Student: The target is the histidine-containing phosphotransfer protein from Anisodus tanguticus.

Target sequence: MDKSALKQQQFDRIKSLEDEGLVDCYFRLSYSMKEDHGPSFFLDLVLNFLHDARTVMQHMATALESPVVNFDVLNGHCIKLKGGSSCIGACKIAKECYVFIRAIDNKSKDGCLQALRNIKREYHDLQSKLESVIQLEKEIVTAESSKS

Starting minibinder: MKKEVKELLELLLKNLEKGEKIKDEDEFEEVSNKAMKEVEKFIKEYGLEGLKKDEKYGLPIIYFQVASDPSMPKRFRKAFREKGKKVIKKLLSS

Predicted complex (target, then binder):
Amino acid sequence: MDKSALKQQQFDRIKSLEDEGLVDCYFRLSYSMKEDHGPSFFLDLVLNFLHDARTVMQHMATALESPVVNFDVLNGHCIKLKGGSSCIGACKIAKECYVFIRAIDNKSKDGCLQALRNIKREYHDLQSKLESVIQLEKEIVTAESSKS
Amino acid sequence: MKKEVKELLELLLKNLEKGEKIKDEDEFEEVSNKAMKEVEKFIKEYGLEGLKKDEKYGLPIIYFQVASDPSMPKRFRKAFREKGKKVIKKLLSS
Repeated sequence: MDKSALKQQQFDRIKSLEDEGLVDCYFRLSYSMKEDHGPSFFLDLVLNFLHDARTVMQHMATALESPVVNFDVLNGHCIKLKGGSSCIGACKIAKECYVFIRAIDNKSKDGCLQALRNIKREYHDLQSKLESVIQLEKEIVTAESSKS
Repeated sequence: MKKEVKELLELLLKNLEKGEKIKDEDEFEEVSNKAMKEVEKFIKEYGLEGLKKDEKYGLPIIYFQVASDPSMPKRFRKAFREKGKKVIKKLLSS
């Protein structure tokens, strides 16, 4: 498949995810940053987000297992996850992060645990749907590195 | 736009430009954490929490947060700093 066809297929896939509501317009805007930051920018950004978000969720889970819950530590972790999610357009994760922050405000451990479960669910759903986007982007990056 | 929104945009821009000049990672973390607190205090003081959800004015806040995250790779901090500065300057000029 030539570069033009691959790029069109990726554009259609990204638009489909946005129309489905799995991502918002910031996903598309982040993709456009390739023009200024190089062909691998979007692939590297998505992979970084997925890795970082998983790490942050693990830190949140660990903090909730403490005998005395430190809500300030949880708040720091959650704000980081919400920021990264919002930036890449992972709107469902960002929405659950907002629910988590409200549970922190209420000092509700049970509310935080429920919100974290929902964050994990949305993360795994997004990760699954992004597999095709990631694979297609790898092909596009490979094609763009071919001199023709 | 409202005066306090303009002042927030100017505060974001000032801190993005300040962070751009810092080469030492420990200094960057210290300065960025202070900048994040300053911005959050301003947002709370003027009741601007709703701007984070605004499609137009939310972008500068989101990009500032990523650009000011010490755990974010430098490449991405730089990219979102440049994007944030461009968006803010466009908003301030309109």

All structures and binding effects here are computed predictions, not measurements.

The first round changes the binder's Ala79 to Met and Lys83 to Trp, both in helix 5. Ala79 rests against target His37 and Phe41, while Lys83 grazes target Met33. Does binding go up, down or stay flat?

Tutor: Sharply down, by prediction, with no reliable bound arrangement. The added bulk may crowd the interface, but neither substitution can be singled out.

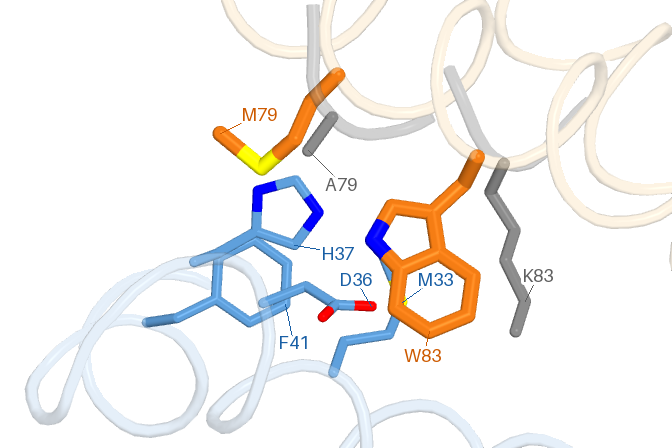
Ala79 to Met and Lys83 to Trp, with old side chains gray, new ones orange, and target Met33, Asp36, His37 and Phe41 blue. Only one of the repeated predictions is pictured each time, with dashes for its possible hydrogen bonds; some don't hold up in repeat predictions, and the text doesn't count them.

Student: How does Ala79 to Tyr alone, at that same contact, alter the interaction?

Tutor: The predicted interaction is greatly diminished, again without a convincing pose. There is probably too little room for a ring beside target His37 and Phe41.

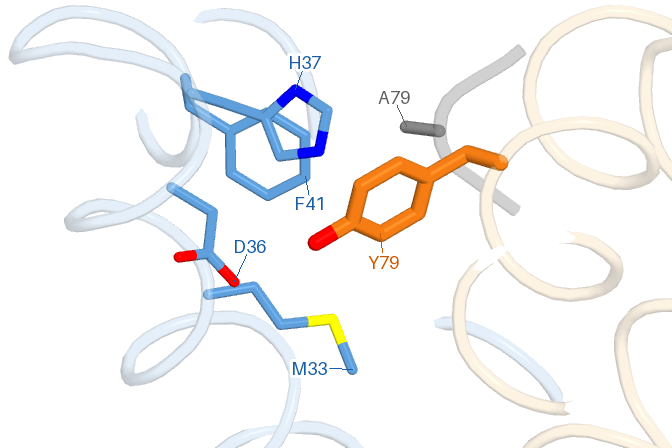
Ala79 to Tyr near target His37 and Phe41.

Student: Binder Phe76, also in helix 5, nestles among target Phe41, Asp44, Leu45 and Asn48. Is Phe76 to Leu with Ala79 to Val stronger, weaker or no change?

Tutor: A much weaker binder is predicted, and its placement is uncertain. Leucine may underfill the ring's space, or branched valine may fit poorly.

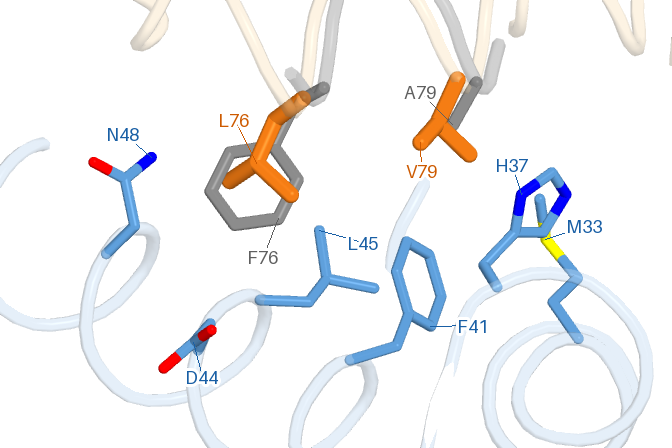
Phe76 to Leu and Ala79 to Val near target His37, Phe41 and Leu45.

Student: The binder's loop residue Asp69 only brushes target Lys80. Which way does Asp69 to Glu move binding?

Tutor: Far up in the prediction, so this becomes the parent, the design later rounds build on. Glu69 meets target Gly83 and Cys87, perhaps because its extra methylene adds reach. The pose also shifts: binder Lys52 hydrogen-bonds to target Tyr26, and binder Ile62 trades target Ser86 for Leu29.

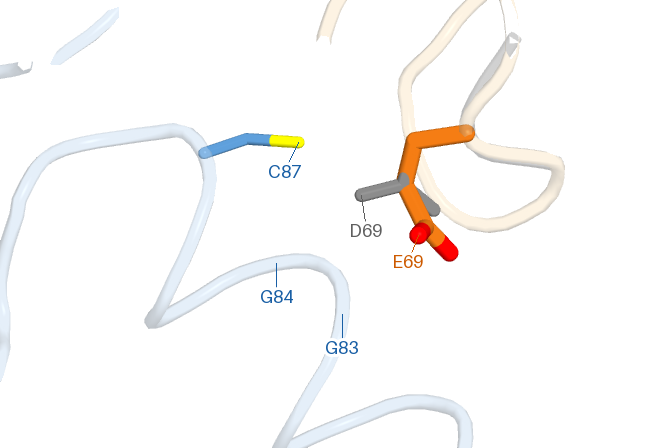
Asp69 to Glu near target Gly83 and Cys87, with the old binder laid onto the new pose.

Student: Binder Ile62, in helix 4, now touches target Tyr26 and Leu29. What does Ile62 to Leu with Phe76 to Asn do to the interaction?

Tutor: It is predicted to be greatly diminished, with no dependable pose. Losing the large hydrophobic ring is a plausible cause, though Leu62 could contribute.

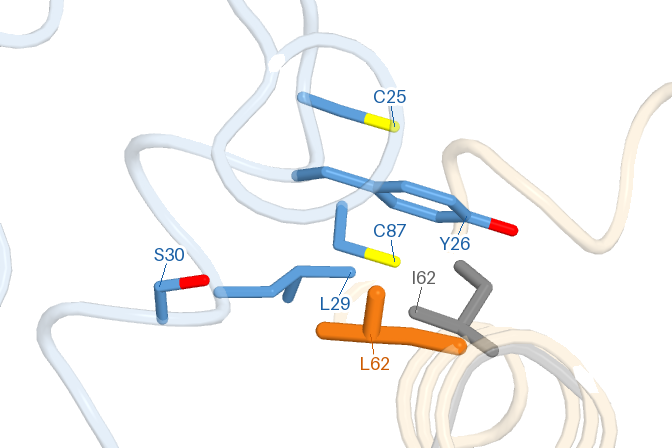
Ile62 to Leu near target Tyr26 and Leu29.

Student: How would you class Ser71 to Glu with Phe80 to Tyr? The loop serine hydrogen-bonds to the backbone of target Lys80 and Gly84, and the helix 5 phenylalanine contacts target Ser30, Met33 and Phe41.

Tutor: As a weaker predicted binder. Tyr80 keeps those neighbours, while Glu71 touches target Lys80 without the backbone bonds. Burying a new hydroxyl or charge may be costly.

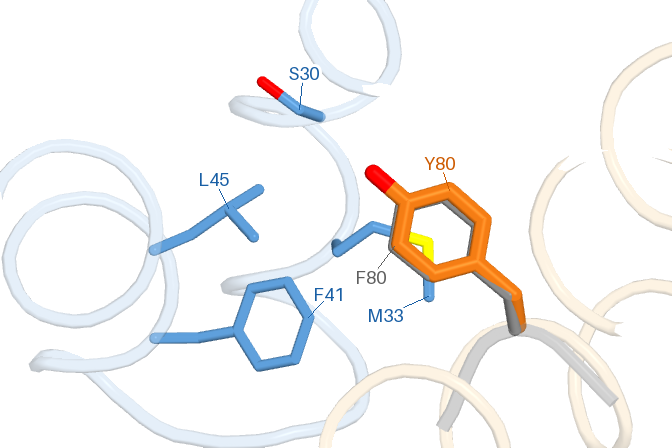
Phe80 to Tyr near target Ser30, Met33 and Phe41.

Student: Up, down or flat for Ser71 to Glu with Phe76 to Ile, replacing the ring beside target Phe41?

Tutor: Predicted binding is far down, and no trustworthy pose emerges. Since the previous Glu71 variant keeps a pose, suspicion falls on Ile76.

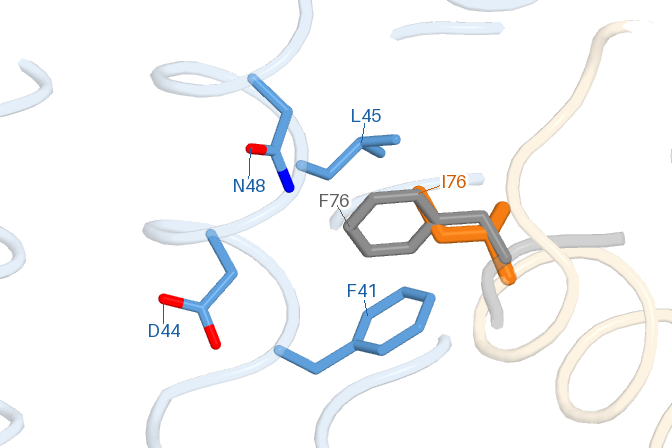
Phe76 to Ile near target Phe41, Asp44, Leu45 and Asn48.

Student: Binder Val66 in helix 4 touches target Tyr26 and Cys87, and binder Met72 in the loop touches that cysteine too. How do Val66 to Arg and Met72 to Ile affect the interaction?

Tutor: The modelled interaction is diminished. Both keep their partners, and Arg66 adds hydrogen bonds to the backbone of target Ser86 and Cys87. However, binder Gln65 loses its bond to target Tyr26, which may help offset the gain.

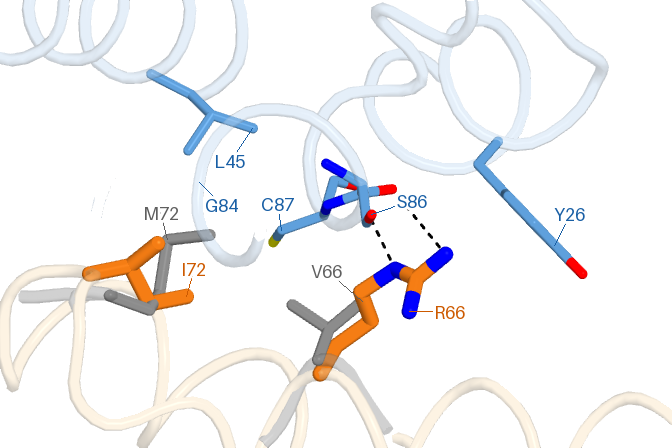
Val66 to Arg and Met72 to Ile near target Tyr26, Ser86 and Cys87.

Student: Which bin takes Phe76 to Lys alone, in the ring's site by target Phe41, Asp44 and Leu45?

Tutor: Much weaker, as computed, with no credible placement. Even with an aspartate nearby, a flexible, charged chain apparently cannot replace the ring's packing.

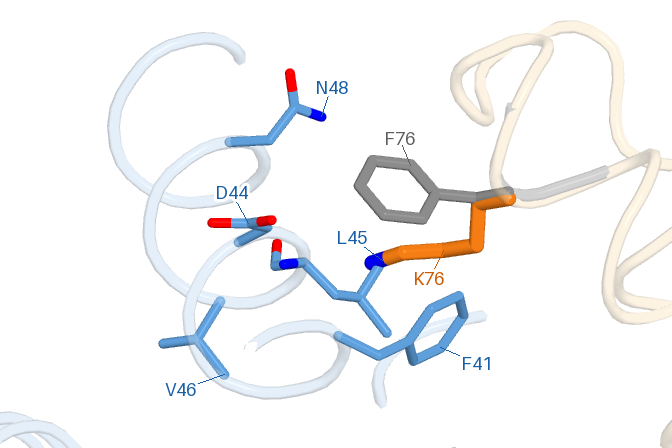
Phe76 to Lys near target Phe41, Asp44 and Leu45, with the variant laid onto the parent's pose.

Student: Does Val66 to Met, beside target Tyr26 and Cys87, move binding?

Tutor: The prediction is about flat, so the parent stays. Met66 keeps the tyrosine contact and loses the cysteine. Gains elsewhere, such as binder Met72 against target Leu45, may compensate.

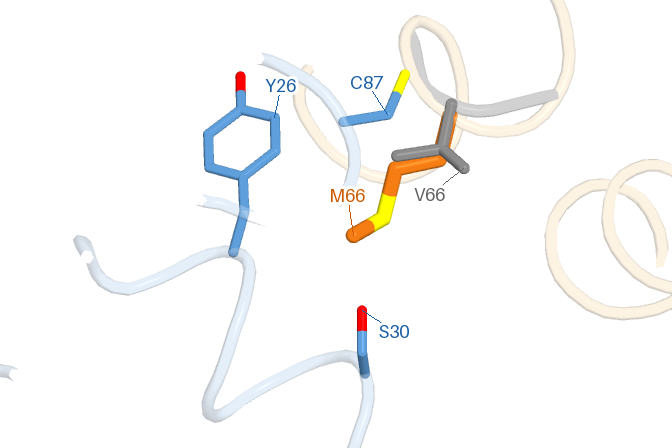
Val66 to Met near target Tyr26 and Cys87.

Student: What happens with Gln65 to Glu and Ala79 to Gln? The helix 4 glutamine hydrogen-bonds to target Tyr26, and the alanine lies against target His37 and Phe41.

Tutor: The computed interaction is diminished. Those contacts survive, and the Gln79 backbone bonds to target His37, but binder Arg75 loses its salt bridge to target Asp44. That loss, the extra bulk or the new charge could matter.

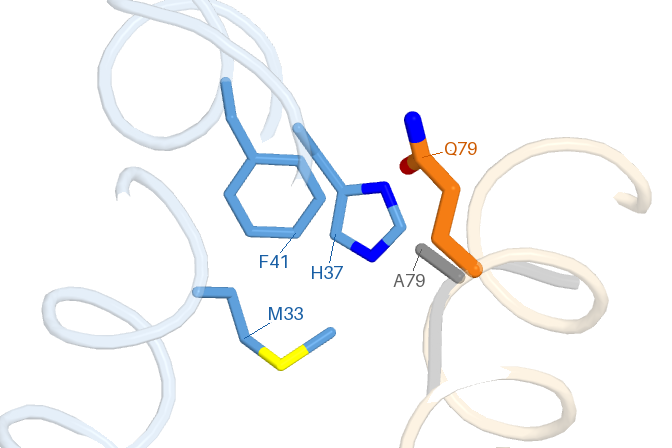
Ala79 to Gln near target Met33, His37 and Phe41.

Student: Stronger, weaker or unchanged for Gly58 to Gln with Ser71 to Ala? The helix 4 glycine has no lasting target contact, while the serine bonds to the backbone of target Lys80 and Gly84.

Tutor: A stronger predicted binder, and the new parent. The contacts don't explain it: Gln58 finds no consistent partner, and Ala71 touches target Lys80 without those bonds. Replacing glycine might steady the helix, but the two effects aren't separated.

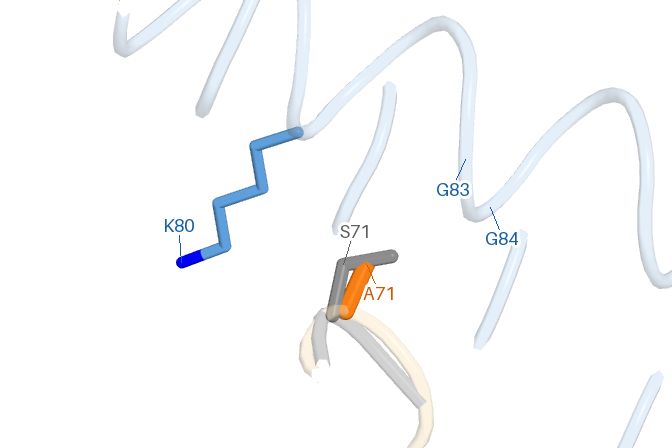
Ser71 to Ala near target Lys80, Gly83 and Gly84.

Student: Where does binding go with Glu69 to Val and Lys83 to Arg? The glutamate meets target Gly83 and Cys87; the lysine touches target Met33 and forms a salt bridge with target Asp36.

Tutor: Steeply down, in the model. The pose shifts, Val69 has no stable contact, and Arg83 swaps the salt bridge for a hydrogen bond to the backbone of target Leu29. Either loss could hurt.

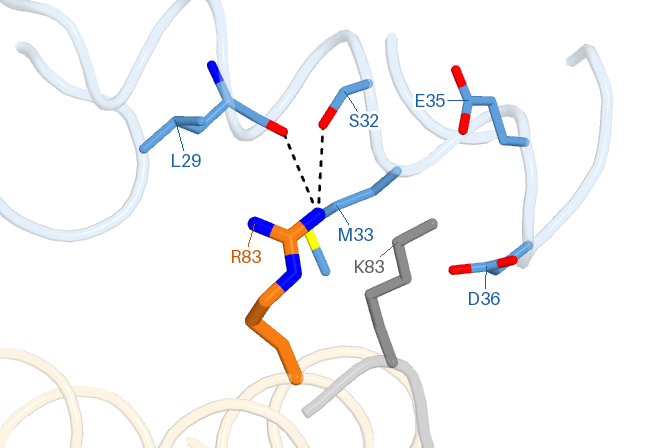
Lys83 to Arg near target Leu29, Met33 and Asp36.

Student: How does the interaction respond to Pro73 to Asn with Ala79 to Val? The loop proline skims target Asn48 and Asp52. The alanine touches target His37 and Phe41, its backbone now bonding to the histidine.

Tutor: It is greatly diminished in the prediction. Asn73 grazes target Asn48, and Val79 keeps both neighbours but loses the hydrogen bond. Valine's branching may suit this helix poorly, or the loop may miss proline's rigidity.

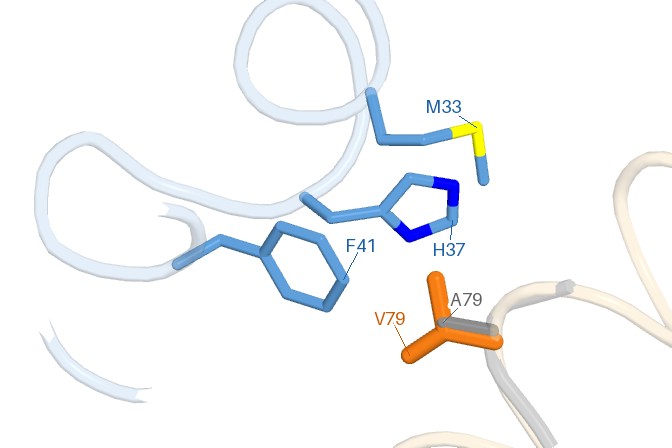
Ala79 to Val near target His37 and Phe41.

Student: How do you sort Ala71 to Phe with Lys83 to Tyr? The alanine contacts target Lys80, and the lysine target Met33 and Asp36.

Tutor: A much weaker binder is expected. Phe71 hardly reaches target Lys80, Tyr83 cannot form the salt bridge, and binder Phe80 parts from target Phe41. Both bulk and lost charge are plausible causes.

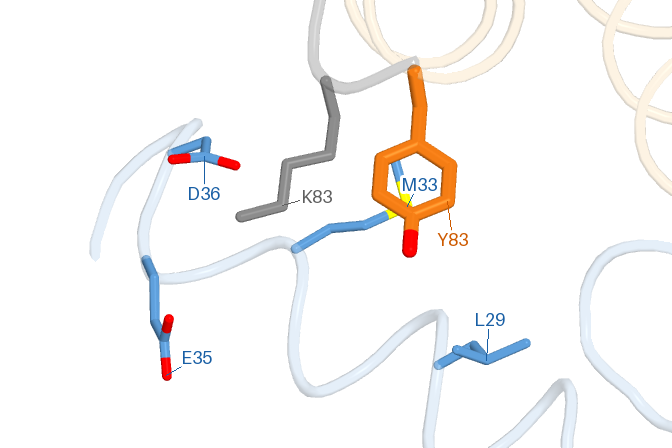
Lys83 to Tyr near target Met33 and Asp36.

Student: What does Glu69 to His alone do, at the contact with target Gly83 and Cys87?

Tutor: It greatly diminishes the predicted interaction. His69 touches the same residues, so contacts give no explanation. Given the aspartate and valine variants, glutamate's combination of reach and charge may be what counts.

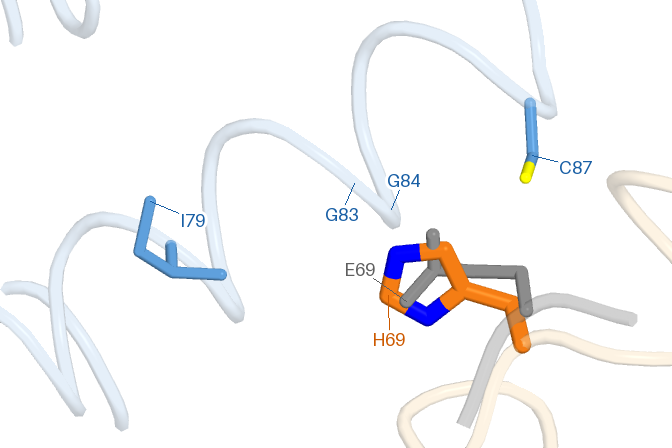
Glu69 to His near target Gly83 and Cys87.

Student: In binder helix 4, Leu59 leans on target Leu29 and Gln65 bonds to target Tyr26. Which bin fits Leu59 to Pro with Gln65 to Asn?

Tutor: Stronger binder, by prediction, and both are kept. Each preserves its contact. Binder Gln58, Tyr63 and Phe80 gain target Cys25, Met33 and Leu45 respectively, although binder Arg75 loses its bridge to target Asp44. The pair may let the helices sit more snugly.

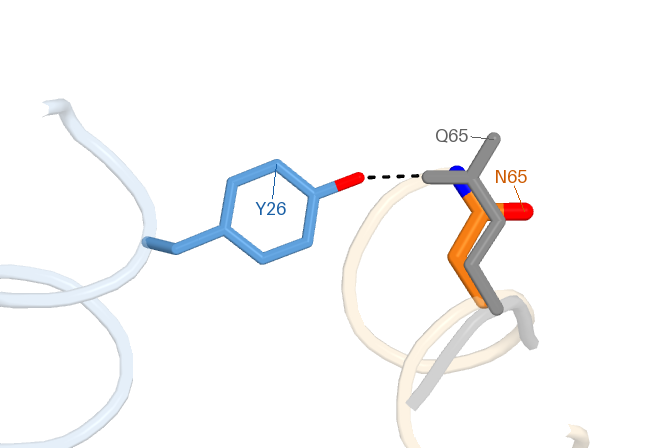
Gln65 to Asn near target Tyr26.

Student: Which design is best overall?

Tutor: That one, predicted to bind far better than the start. It carries Gly58 to Gln, Leu59 to Pro, Gln65 to Asn, Asp69 to Glu and Ser71 to Ala.

Final sequence: MKKEVKELLELLLKNLEKGEKIKDEDEFEEVSNKAMKEVEKFIKEYGLEGLKKDEKYQPPIIYFNVASEPAMPKRFRKAFREKGKKVIKKLLSS

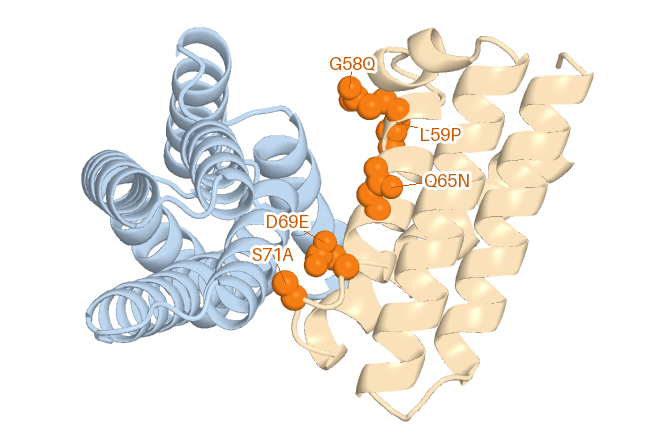
The final complex, with the target pale blue, the binder pale orange and side chains that differ from the start as orange spheres.

Student: What does this target want from a binder?

Tutor: The predictions favor a helix 5 with hydrophobic rings, Phe76 and Phe80, against target Phe41 and Leu45, small Ala79 beside target His37, and positive Lys83 pairing with target Asp36. In the binder's loop, they favor Glu69 by target Gly83 and Cys87, and a small residue at 71. In helix 4, nonpolar Pro59, Ile62 and Val66 cover target Tyr26 and Leu29, with methionine tolerated at 66 and an amide at 65 bonding to that tyrosine.

They argue against replacing binder Phe76 or Glu69, or enlarging Ala79. The preferences at 59, 62, 65, 71, 80 and 83 are less certain because they rest on paired substitutions. Avoid judging by added hydrogen bonds alone, since a variant can gain them and still be predicted to bind more weakly.